The target is a bacterial PIN domain-containing protein.

Target sequence: MPLYVLDTDHLSLLQRGNETIGTHLITVSPREIAITVVSLEEQLRGWLAVINKATTSEQRIKAYYRLKEITQGFSELNILDYNQQADKLFEQFRKEKIRIGTQDLRIACIVLAHNGVLLTRNLRDFSQVLGLQTQDWSV

Starting antibody Fv, numbered sequentially along each chain: VH: EVQLLESGGGLVQPGGSLRLSCAASGFIFSLYLMSWVRQAPGKGLEWVSAIFLVFDITYYADSVKGRFTISRDNSKNTLYLQMNSLRAEDTAVYYCAKVNNSRFYWGQGTLVTVSS VL: DIQMTQSPSSLSASVGDRVTITCRASQSVGNYLNWYQQKPGKAPKLLIYAASNLESGVPSRFSGSGSGTDFTLTISSLQPEDFATYYCQQLNLSSGFTFGQGTKVEIK

In silico complex, binder last:
């Protein structure tokens, strides 16, 4: 059974109710779905920025409530670690000067280390990562 | 092994409100899609609403949008359907279903009757 | 919105007959299609999922075929317990989980 790993963009689309991704999700077991700790980091960074920009009492109360909601949602997901094997792969690929962003490369290496299939809309960029299986569930 | 038990059905007047519950057991109540499906007496099956339990992502049939609200309480392993502004055409047996691997697993249903 | 049209709406058959029920979608649903059996007073029972996969515990006389817009449920040799109403259902979330109107299979 393959492990399907949402990239940050697919996760964001799902959170907004993307119906195509939702349709694919109902065709597999929840045990087959994961995200990476890097995608968790990216979403938390975004919410910390929202909190920092809040200037009224109403905005602050709302921003902290949404932070609580998001963390409860993440606790229900399988979150893949950045383990030793992912770090080794990252160092190897970085030497090859692959033209993708650093965080995207970390995601790819986590997925490889867990023998997963990366779900992404950026199939072209990730095709540079040898051995990485990818699919686009937005279509 | 999966068990879904609906409750909260009954007789209600047009314009009234009713909350249905679906108690779930035999699975982890988190990443699943849950759904409500109804069947009017002598009629076919009609999808009503669905929710992904992670992030509470909700979907509604046009016939109920704005009147019905699907929700859940993970601490009680319970799915809810809040039905407001009820009409005679909402009269049906309401089924709760769990959805995964393209499969629906159904509860036994609870009858809602909307009548003067 | 995807409309599901079943044919026929009812049929009469004898034990041992081969029964075929068709389902047409108004636009492609790929293989995201289920078949159900429902007896009076009971919840629907899943027979076939993803167009052609037999659900565990369902007799092998039931089979499903098709993809895209045209789907078929076949009962190879009708048994007394198979007299029921049958529904197809598409699982494209963008259109909800719409059902066909049902096919009632009655004893001749």
């Amino acid at each position: 059974m393959p492990l399907y790993v949402l990239d940050t963009d697919h996760l964001s689309l799902l959170q907004r109710g993307n119906e195509t991704i939702g349709t694919h999700l109902i065709t597999v077991s929840p045990r087959e779905i994961a995200i990476t700790v890097v995608s968790l980091e990216e979403q938390l960074r975004g919410w910390l920025a929202v909190i920092n920009k809040a200037t009224t009492s109403e905005q602050r109360i709302k921003a902290y409530y949404r932070l609580k909601e998001i963390t409860q949602g993440f606790s229900e997901l399988n979150i893949l670690d950045y383990n030793q094997q992912a770090d080794k792969l990252f160092e190897q690929f970085r030497k090859e000067k692959i033209r993708i962003g650093t965080q995207d490369l970390r995601i790819a290496c986590i997925v490889l280390a867990h023998n997963g299939v990366l779900l992404t809309r950026n199939l072209r960029d990730f095709s540079q990562v040898l051995g990485l299986q990818t699919q686009d569930w937005s279509v | 092994e999966v068990q879904l038990l609906e409750s909260g059905g009954g007789l209600v007047q047009p314009g009234g409100s009713l909350r249905l519950s679906c108690a779930a057991s035999g699975f982890i109540f988190s990443l699943y899609l849950m759904s409500w499906v109804r069947q009017a007496p002598g009629k076919g099956l009609e999808w009503v609403s669905a929710i992904f339990l992670v992030f509470d992502i909700t979907y509604y049939a046009d016939s109920v949008k704005g009147r019905f609200t699907i929700s859940r309480d993970n601490s009680k392993n319970t799915l809810y359907l809040q039905m407001n502004s009820l009409r005679a055409e909402d009269t049906a047996v309401y089924y709760c279903a769990k959805v995964n691997n393209s499969r629906f697993y159904w509860g036994q249903g609870t009858l809602v009757t909307v009548s003067s | 919105d995807i409309q599901m049209t079943q044919s026929p709406s009812s049929l009469s058959a004898s034990v041992g007959d081969r029964v075929t029920i068709t389902c047409r979608a108004s636009q492609s649903v790929g293989n995201y299609l289920n078949w159900y059996q429902q007896k009076p007073g009971k919840a629907p029972k899943l027979l076939i999922y993803a167009a052609s996969n037999l659900e565990s515990g369902v007799p092998s006389r039931f089979s499903g075929s098709g993809s895209g817009t045209d789907f078929t449920l076949t009962i190879s040799s009708l048994q007394p317990e198979d007299f029921a109403t049958y529904y197809c259902q598409q699982l494209n979330l963008s259109s909800g989980f719409t059902f066909g109107q049902g096919t009632k299979v009655e004893i001749k």

All structures and outcomes here are computed predictions, and none has been tested by experiment.

What happens when heavy F55H, heavy N101W and light L91R arrive together? Predicted affinity falls sharply. Heavy F55 in CDR-H2 lay against target L11, Q15, G73, F74 and L77, heavy N101 in CDR-H3 hydrogen-bonded to the target's backbone, and light L91 in CDR-L3 touched target I26. The variant cannot be placed reliably, and no single mutation can be blamed.

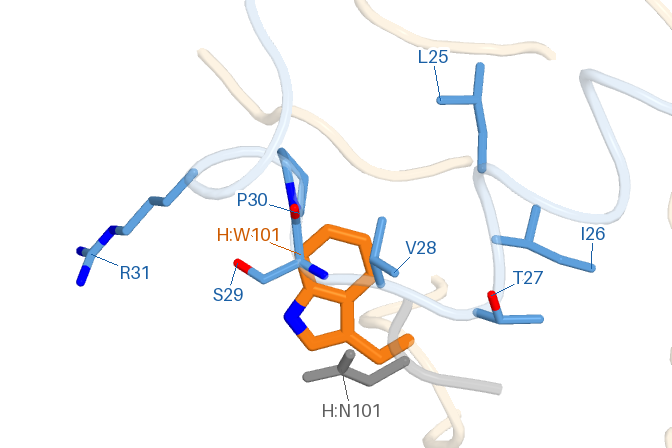
Heavy N101W, laid onto the earlier pose near target L25 to R31, with the old side chain gray, the new one orange and the target blue. Here and below, any dashes link polar atoms that lie close in one sampled model; the text goes by what most predictions agree on, which may be fewer bonds.

How do two smaller side chains in CDR-H2 fare, heavy F52S and I57V? The pair scores below the baseline. The ring at heavy 52 covered target G22, L25 and I26, whereas serine makes no lasting contact. Heavy 57 trades target L14 for G17. Lost hydrophobic burial is a plausible cause.

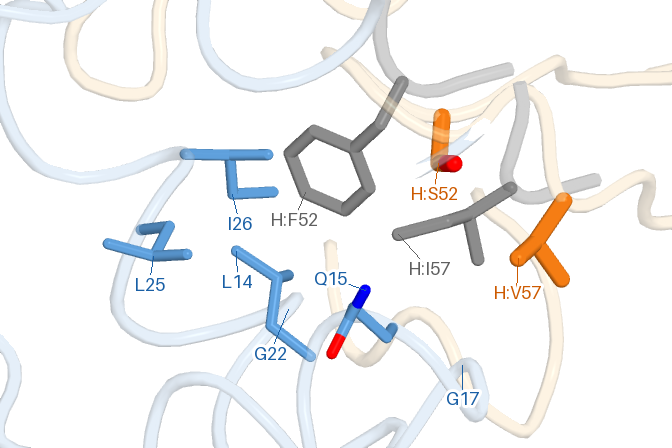
Heavy F52S and I57V beside target L14, G17, G22, L25 and I26.

What about heavy V54L with heavy T58K? Predicted binding is improved, and this becomes the baseline. Leucine meets target G73 and L77, as valine did, while heavy 58 stays off the target. The longer side chain may fit more snugly, but heavy F55 and N101 lose contacts, so the contacts alone do not explain the gain.

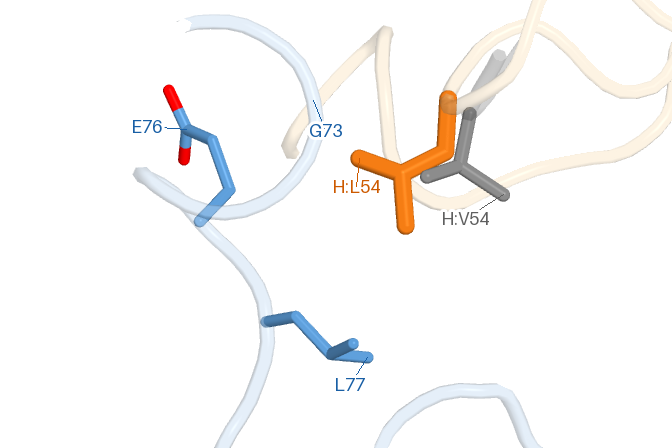
Heavy V54L beside target G73, E76 and L77.

What follows from heavy D56N and N101G? The calculation disfavors them. Asparagine at heavy 56 replaces a like-charge encounter with target E69 by a hydrogen bond, which looks helpful. Glycine at heavy 101 keeps the backbone bond to target I26 but loses V28. That loss, or a more flexible loop, may outweigh the new bond.

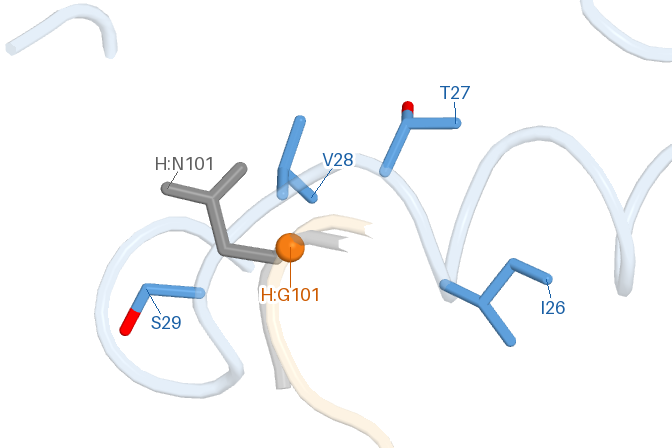
Heavy N101G beside target I26 to S29.

Suppose the round brings heavy F55I and light L91H? The variant scores far below the baseline and has no dependable pose. Heavy F55 was nestled among target L11, L14, Q15 and F74, and light L91 against target I26. Isoleucine lacks the ring's breadth and histidine is more polar than leucine, so either patch could suffer.

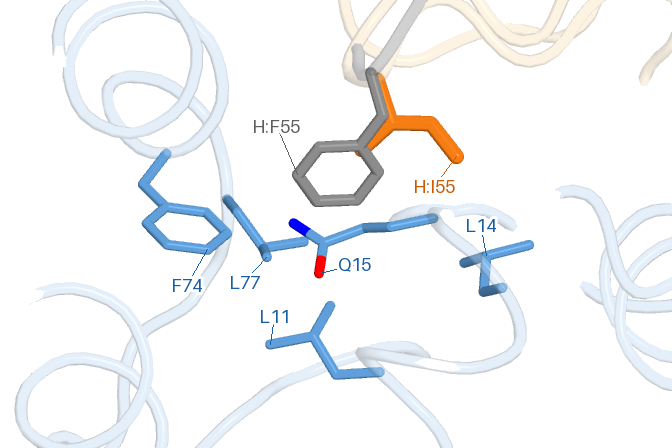
Heavy F55I, overlaid on the earlier pose, with target L11, L14, Q15, F74 and L77.

What does heavy Y32D do alone in CDR-H1? Predicted binding is essentially unchanged, and the baseline stays. Tyrosine rested on target P30, which aspartate only grazes. Meanwhile heavy S30 picks up target E76, and heavy F55 regains target G73 and L77, perhaps compensating.

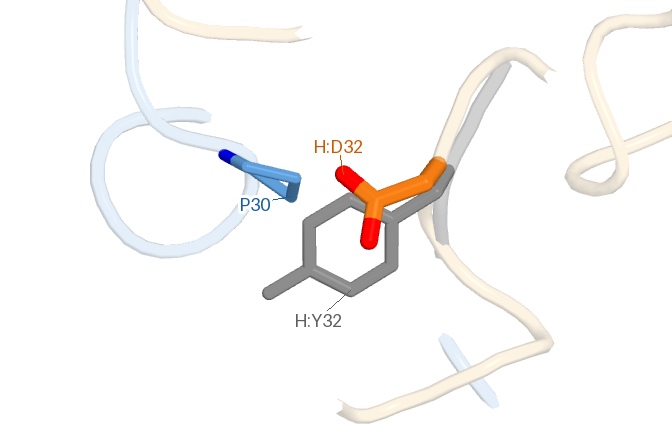
Heavy Y32D beside target P30.

How does the design take heavy L53P, heavy L54T and light Y32R? They are predicted to impair binding severely. Heavy 53 makes no steady contact either way, heavy 54 exchanges target L77 for E76, and light 32 in CDR-L1 keeps target T23 but loses T27. Heavy L33 and F52 also let go of target I26, suggesting that proline or threonine shifts CDR-H2.

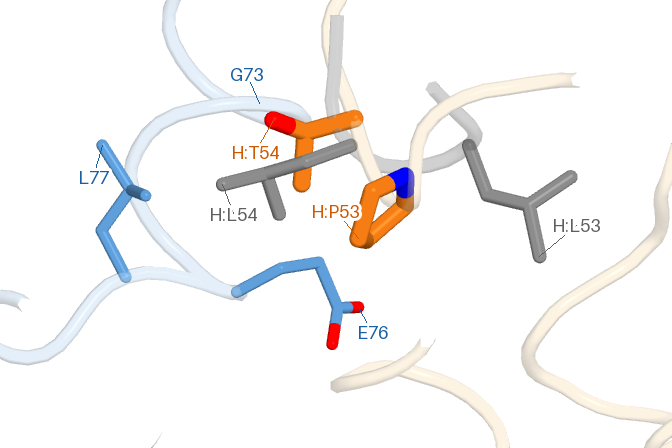
Heavy L53P and L54T near target G73, E76 and L77.

And light L93S by itself? Predicted affinity drops steeply. This CDR-L3 leucine lay across target G22 and T23, with a backbone hydrogen bond to T23. With serine, no convincing pose emerges. Since serine could make the same backbone bond, the leucine side chain appears to matter, probably by covering the helix where glycine leaves it open.

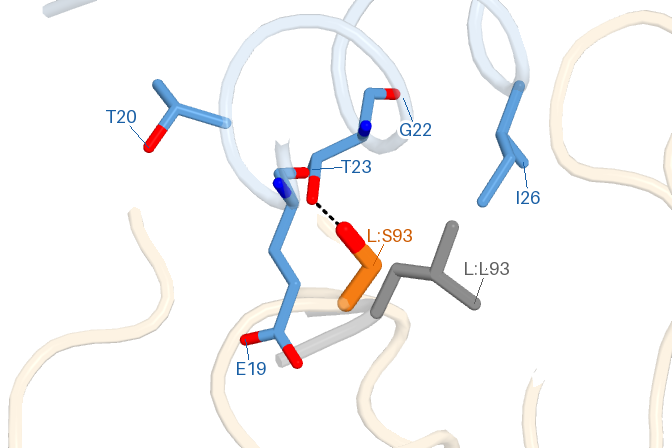
Light L93S near target E19, G22, T23 and I26.

Where do heavy L54T, heavy V99T and light L93K lead? Predicted binding is greatly reduced, and the pose is uncertain. The original residues covered target G73 and L77, I26, and G22 and T23, respectively. All three replacements bring polar groups to these patches, where shedding water is likely to be costly.

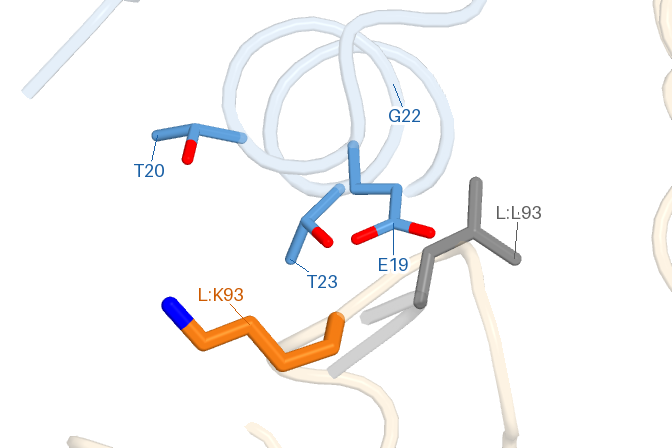
Light L93K, set onto the earlier pose, near target E19, T20, G22 and T23.

What of heavy F55D, V99M and N101L? They are strongly disfavored by the calculation, which finds no reliable placement. Aspartate would put a charge where the ring met target L11, L14 and F74. Methionine and leucine may crowd CDR-H3 near target I26 and V28, though the three effects cannot be separated.

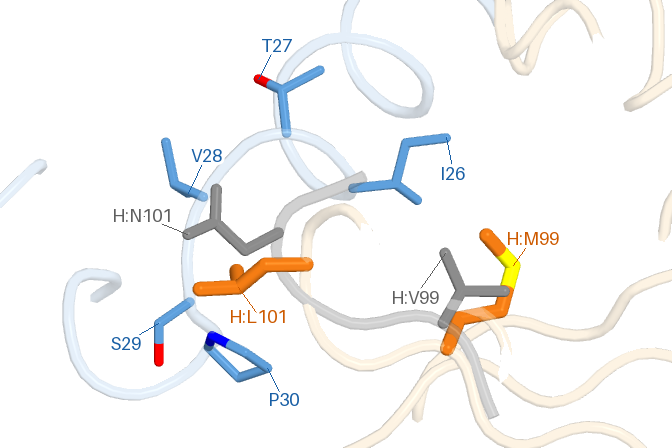
Heavy V99M and N101L, overlaid on the earlier pose, beside target I26 to P30.

How would you rate heavy L54S, heavy S102R and light L91A? This round scores well below the baseline, by a large margin, and yields no trustworthy pose. Two leucines shrink, one that touched target G73 and L77 and one that touched I26. A bulky arginine also enters where heavy S102 bonded backbone to backbone with target I26, possibly obstructing that close approach.

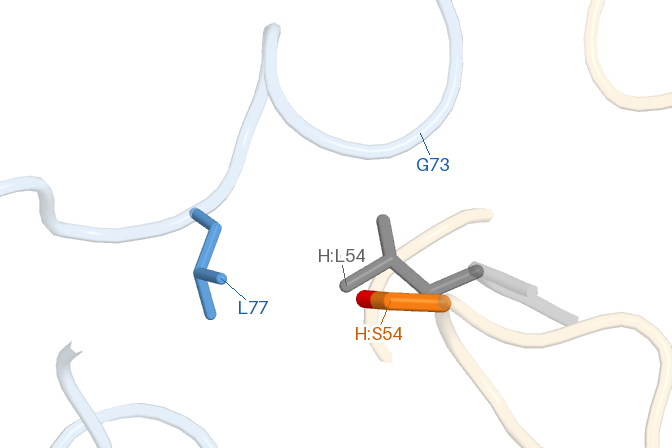
Heavy L54S, placed on the earlier pose, beside target G73 and L77.

What if heavy L53P and light Y32R return with heavy L54V? Predicted affinity falls, though less than with threonine at heavy 54. Again heavy 54 swaps target L77 for E76, light 32 loses target T27, and heavy L33 and F52 release target I26. Only heavy 54 differs between the two variants, which suggests that a methyl suits this spot better than a hydroxyl.

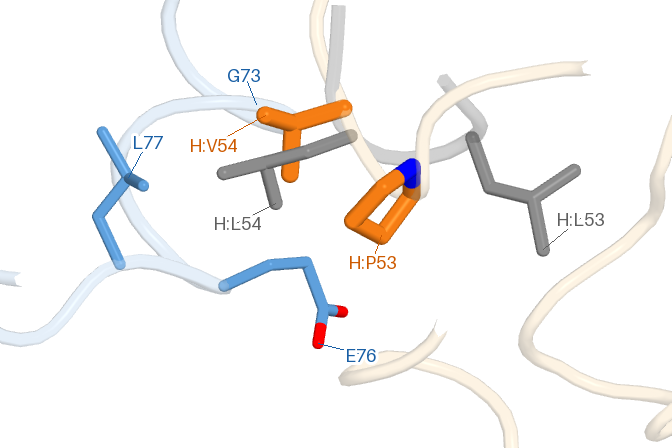
Heavy L53P and L54V near target G73, E76 and L77.

What comes of heavy N100R with light L93I? The pair is predicted to impair binding greatly. Isoleucine keeps leucine's contacts with target G22 and T23 and adds E19. Heavy 100 only brushes the target before and after, and heavy L54 loses target L77. These modest shifts do not explain so large a fall.

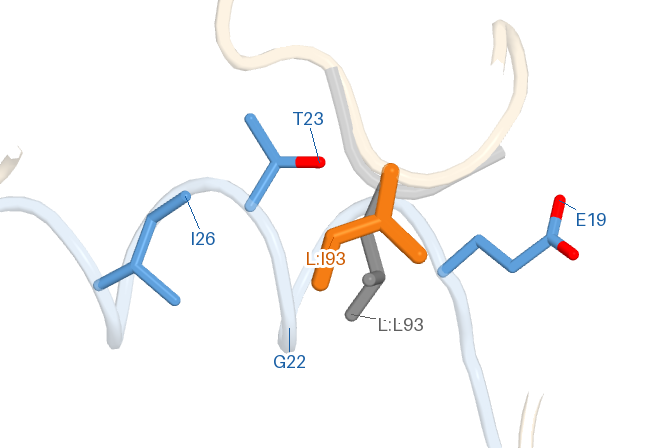
Light L93I beside target E19, G22, T23 and I26.

Now take heavy F29D, light Y32R and light N92D: which way do they go? Predicted affinity rises, and all three enter the baseline. Heavy 29 in CDR-H1, previously without a steady contact, reaches target P30. Nearby, heavy S30 gains target E76, and heavy L31 moves from target E76 to I33. Light R32 holds only target T23, which light 92 still merely skims. The arginine evidently can belong to a favored design.

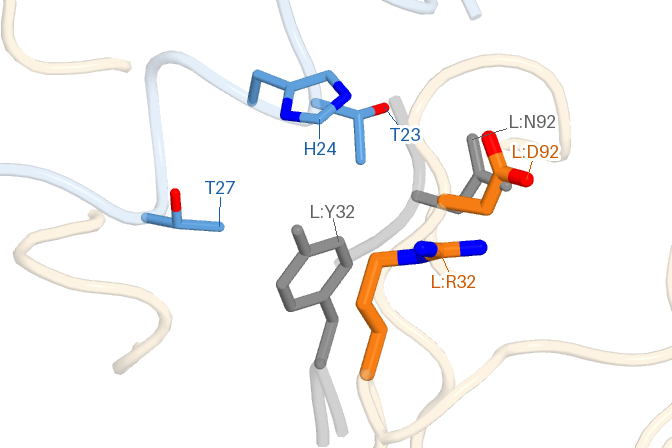
Light Y32R and N92D near target T23, H24 and T27.

What does the reversal, heavy D29F, show? It scores below the new baseline, so aspartate stays. Phenylalanine loses target P30, heavy S30 loses its hydrogen bond to target E76, and heavy L31 leaves target I33. This isolates a benefit of heavy D29, which probably acts by repositioning CDR-H1, since proline offers its charge no partner.

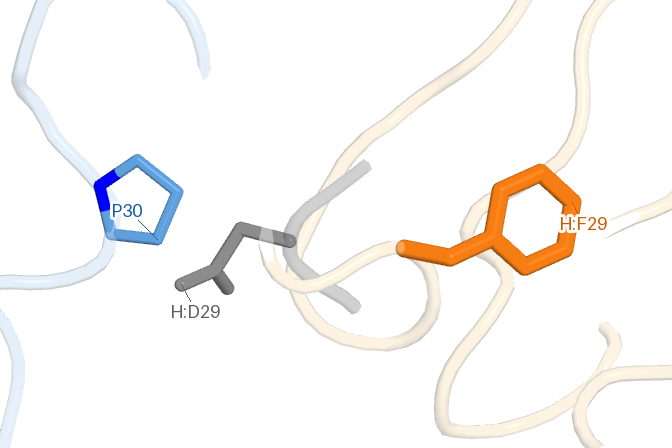
Heavy D29F near target P30.

What does heavy Y32D do on this baseline? This time it is predicted to improve binding, and it is kept. Aspartate again only grazes target P30, but heavy N100 now settles against that proline, and heavy N101 adds a backbone hydrogen bond to target V28. Removing the ring may let CDR-H3 move closer. A mutation's value can depend on the rest of the design.

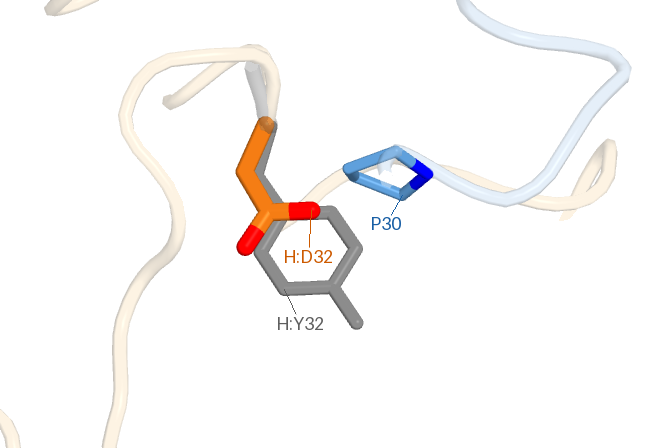
Heavy Y32D and target P30.

How about heavy I57P with N101S? Predicted binding holds about level, so the baseline stands. Proline trades target L14 for G17. Serine gives up some contact with target S29 but preserves the hydrogen bonds to the backbone of I26, V28 and S29, so a small polar residue seems adequate here.

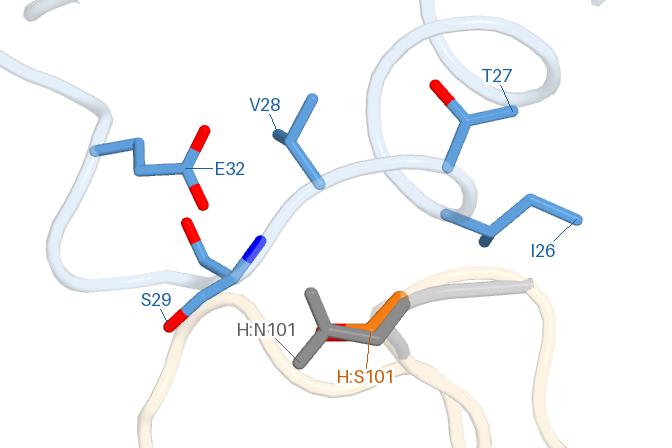
Heavy N101S beside target I26 to S29 and E32.

The best design overall carries heavy F29D, Y32D, V54L and T58K with light Y32R and N92D. It scores far above the starting antibody, and its interface is predicted with confidence.

Final sequence: VH: EVQLLESGGGLVQPGGSLRLSCAASGFIDSLDLMSWVRQAPGKGLEWVSAIFLLFDIKYYADSVKGRFTISRDNSKNTLYLQMNSLRAEDTAVYYCAKVNNSRFYWGQGTLVTVSS VL: DIQMTQSPSSLSASVGDRVTITCRASQSVGNRLNWYQQKPGKAPKLLIYAASNLESGVPSRFSGSGSGTDFTLTISSLQPEDFATYYCQQLDLSSGFTFGQGTKVEIK

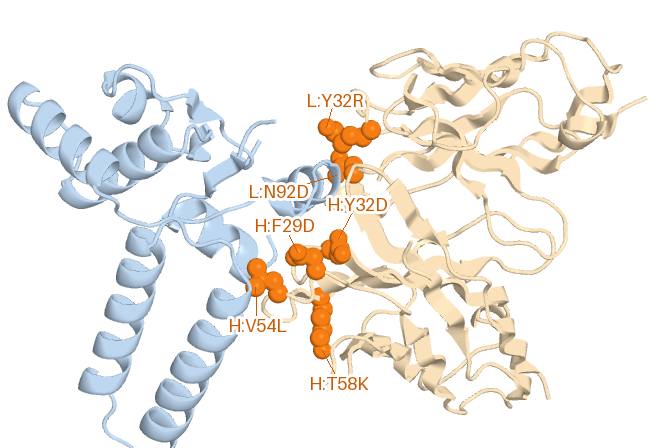
The whole final complex, with the target pale blue, the binder pale orange and the side chains that differ from the start as orange spheres.

The predictions favor a hydrophobic cradle for target I26, built from heavy L33, F52 and V99 and light L91 and F97. They also favor leucine at light 93 over target G22 and T23, leucine at heavy 54 against target G73 and L77, and the ring of heavy F55 beside target Q15 and F74. Of these, only light 93 was tested alone.

At the polar edge, the modelled interface relies on heavy 101 and 102 bonding to the target's backbone, with asparagine or serine at 101. Aspartates at heavy 29 and 32 are favored near target P30, while heavy S30 and the framework residue heavy K76 engage target E76 through a hydrogen bond and a salt bridge.

The calculations argue against shrinking the hydrophobic anchors or making them polar. Proline at heavy 53, and glycine or bulky residues at heavy 101, also deserve caution, although each was disfavored only alongside other mutations.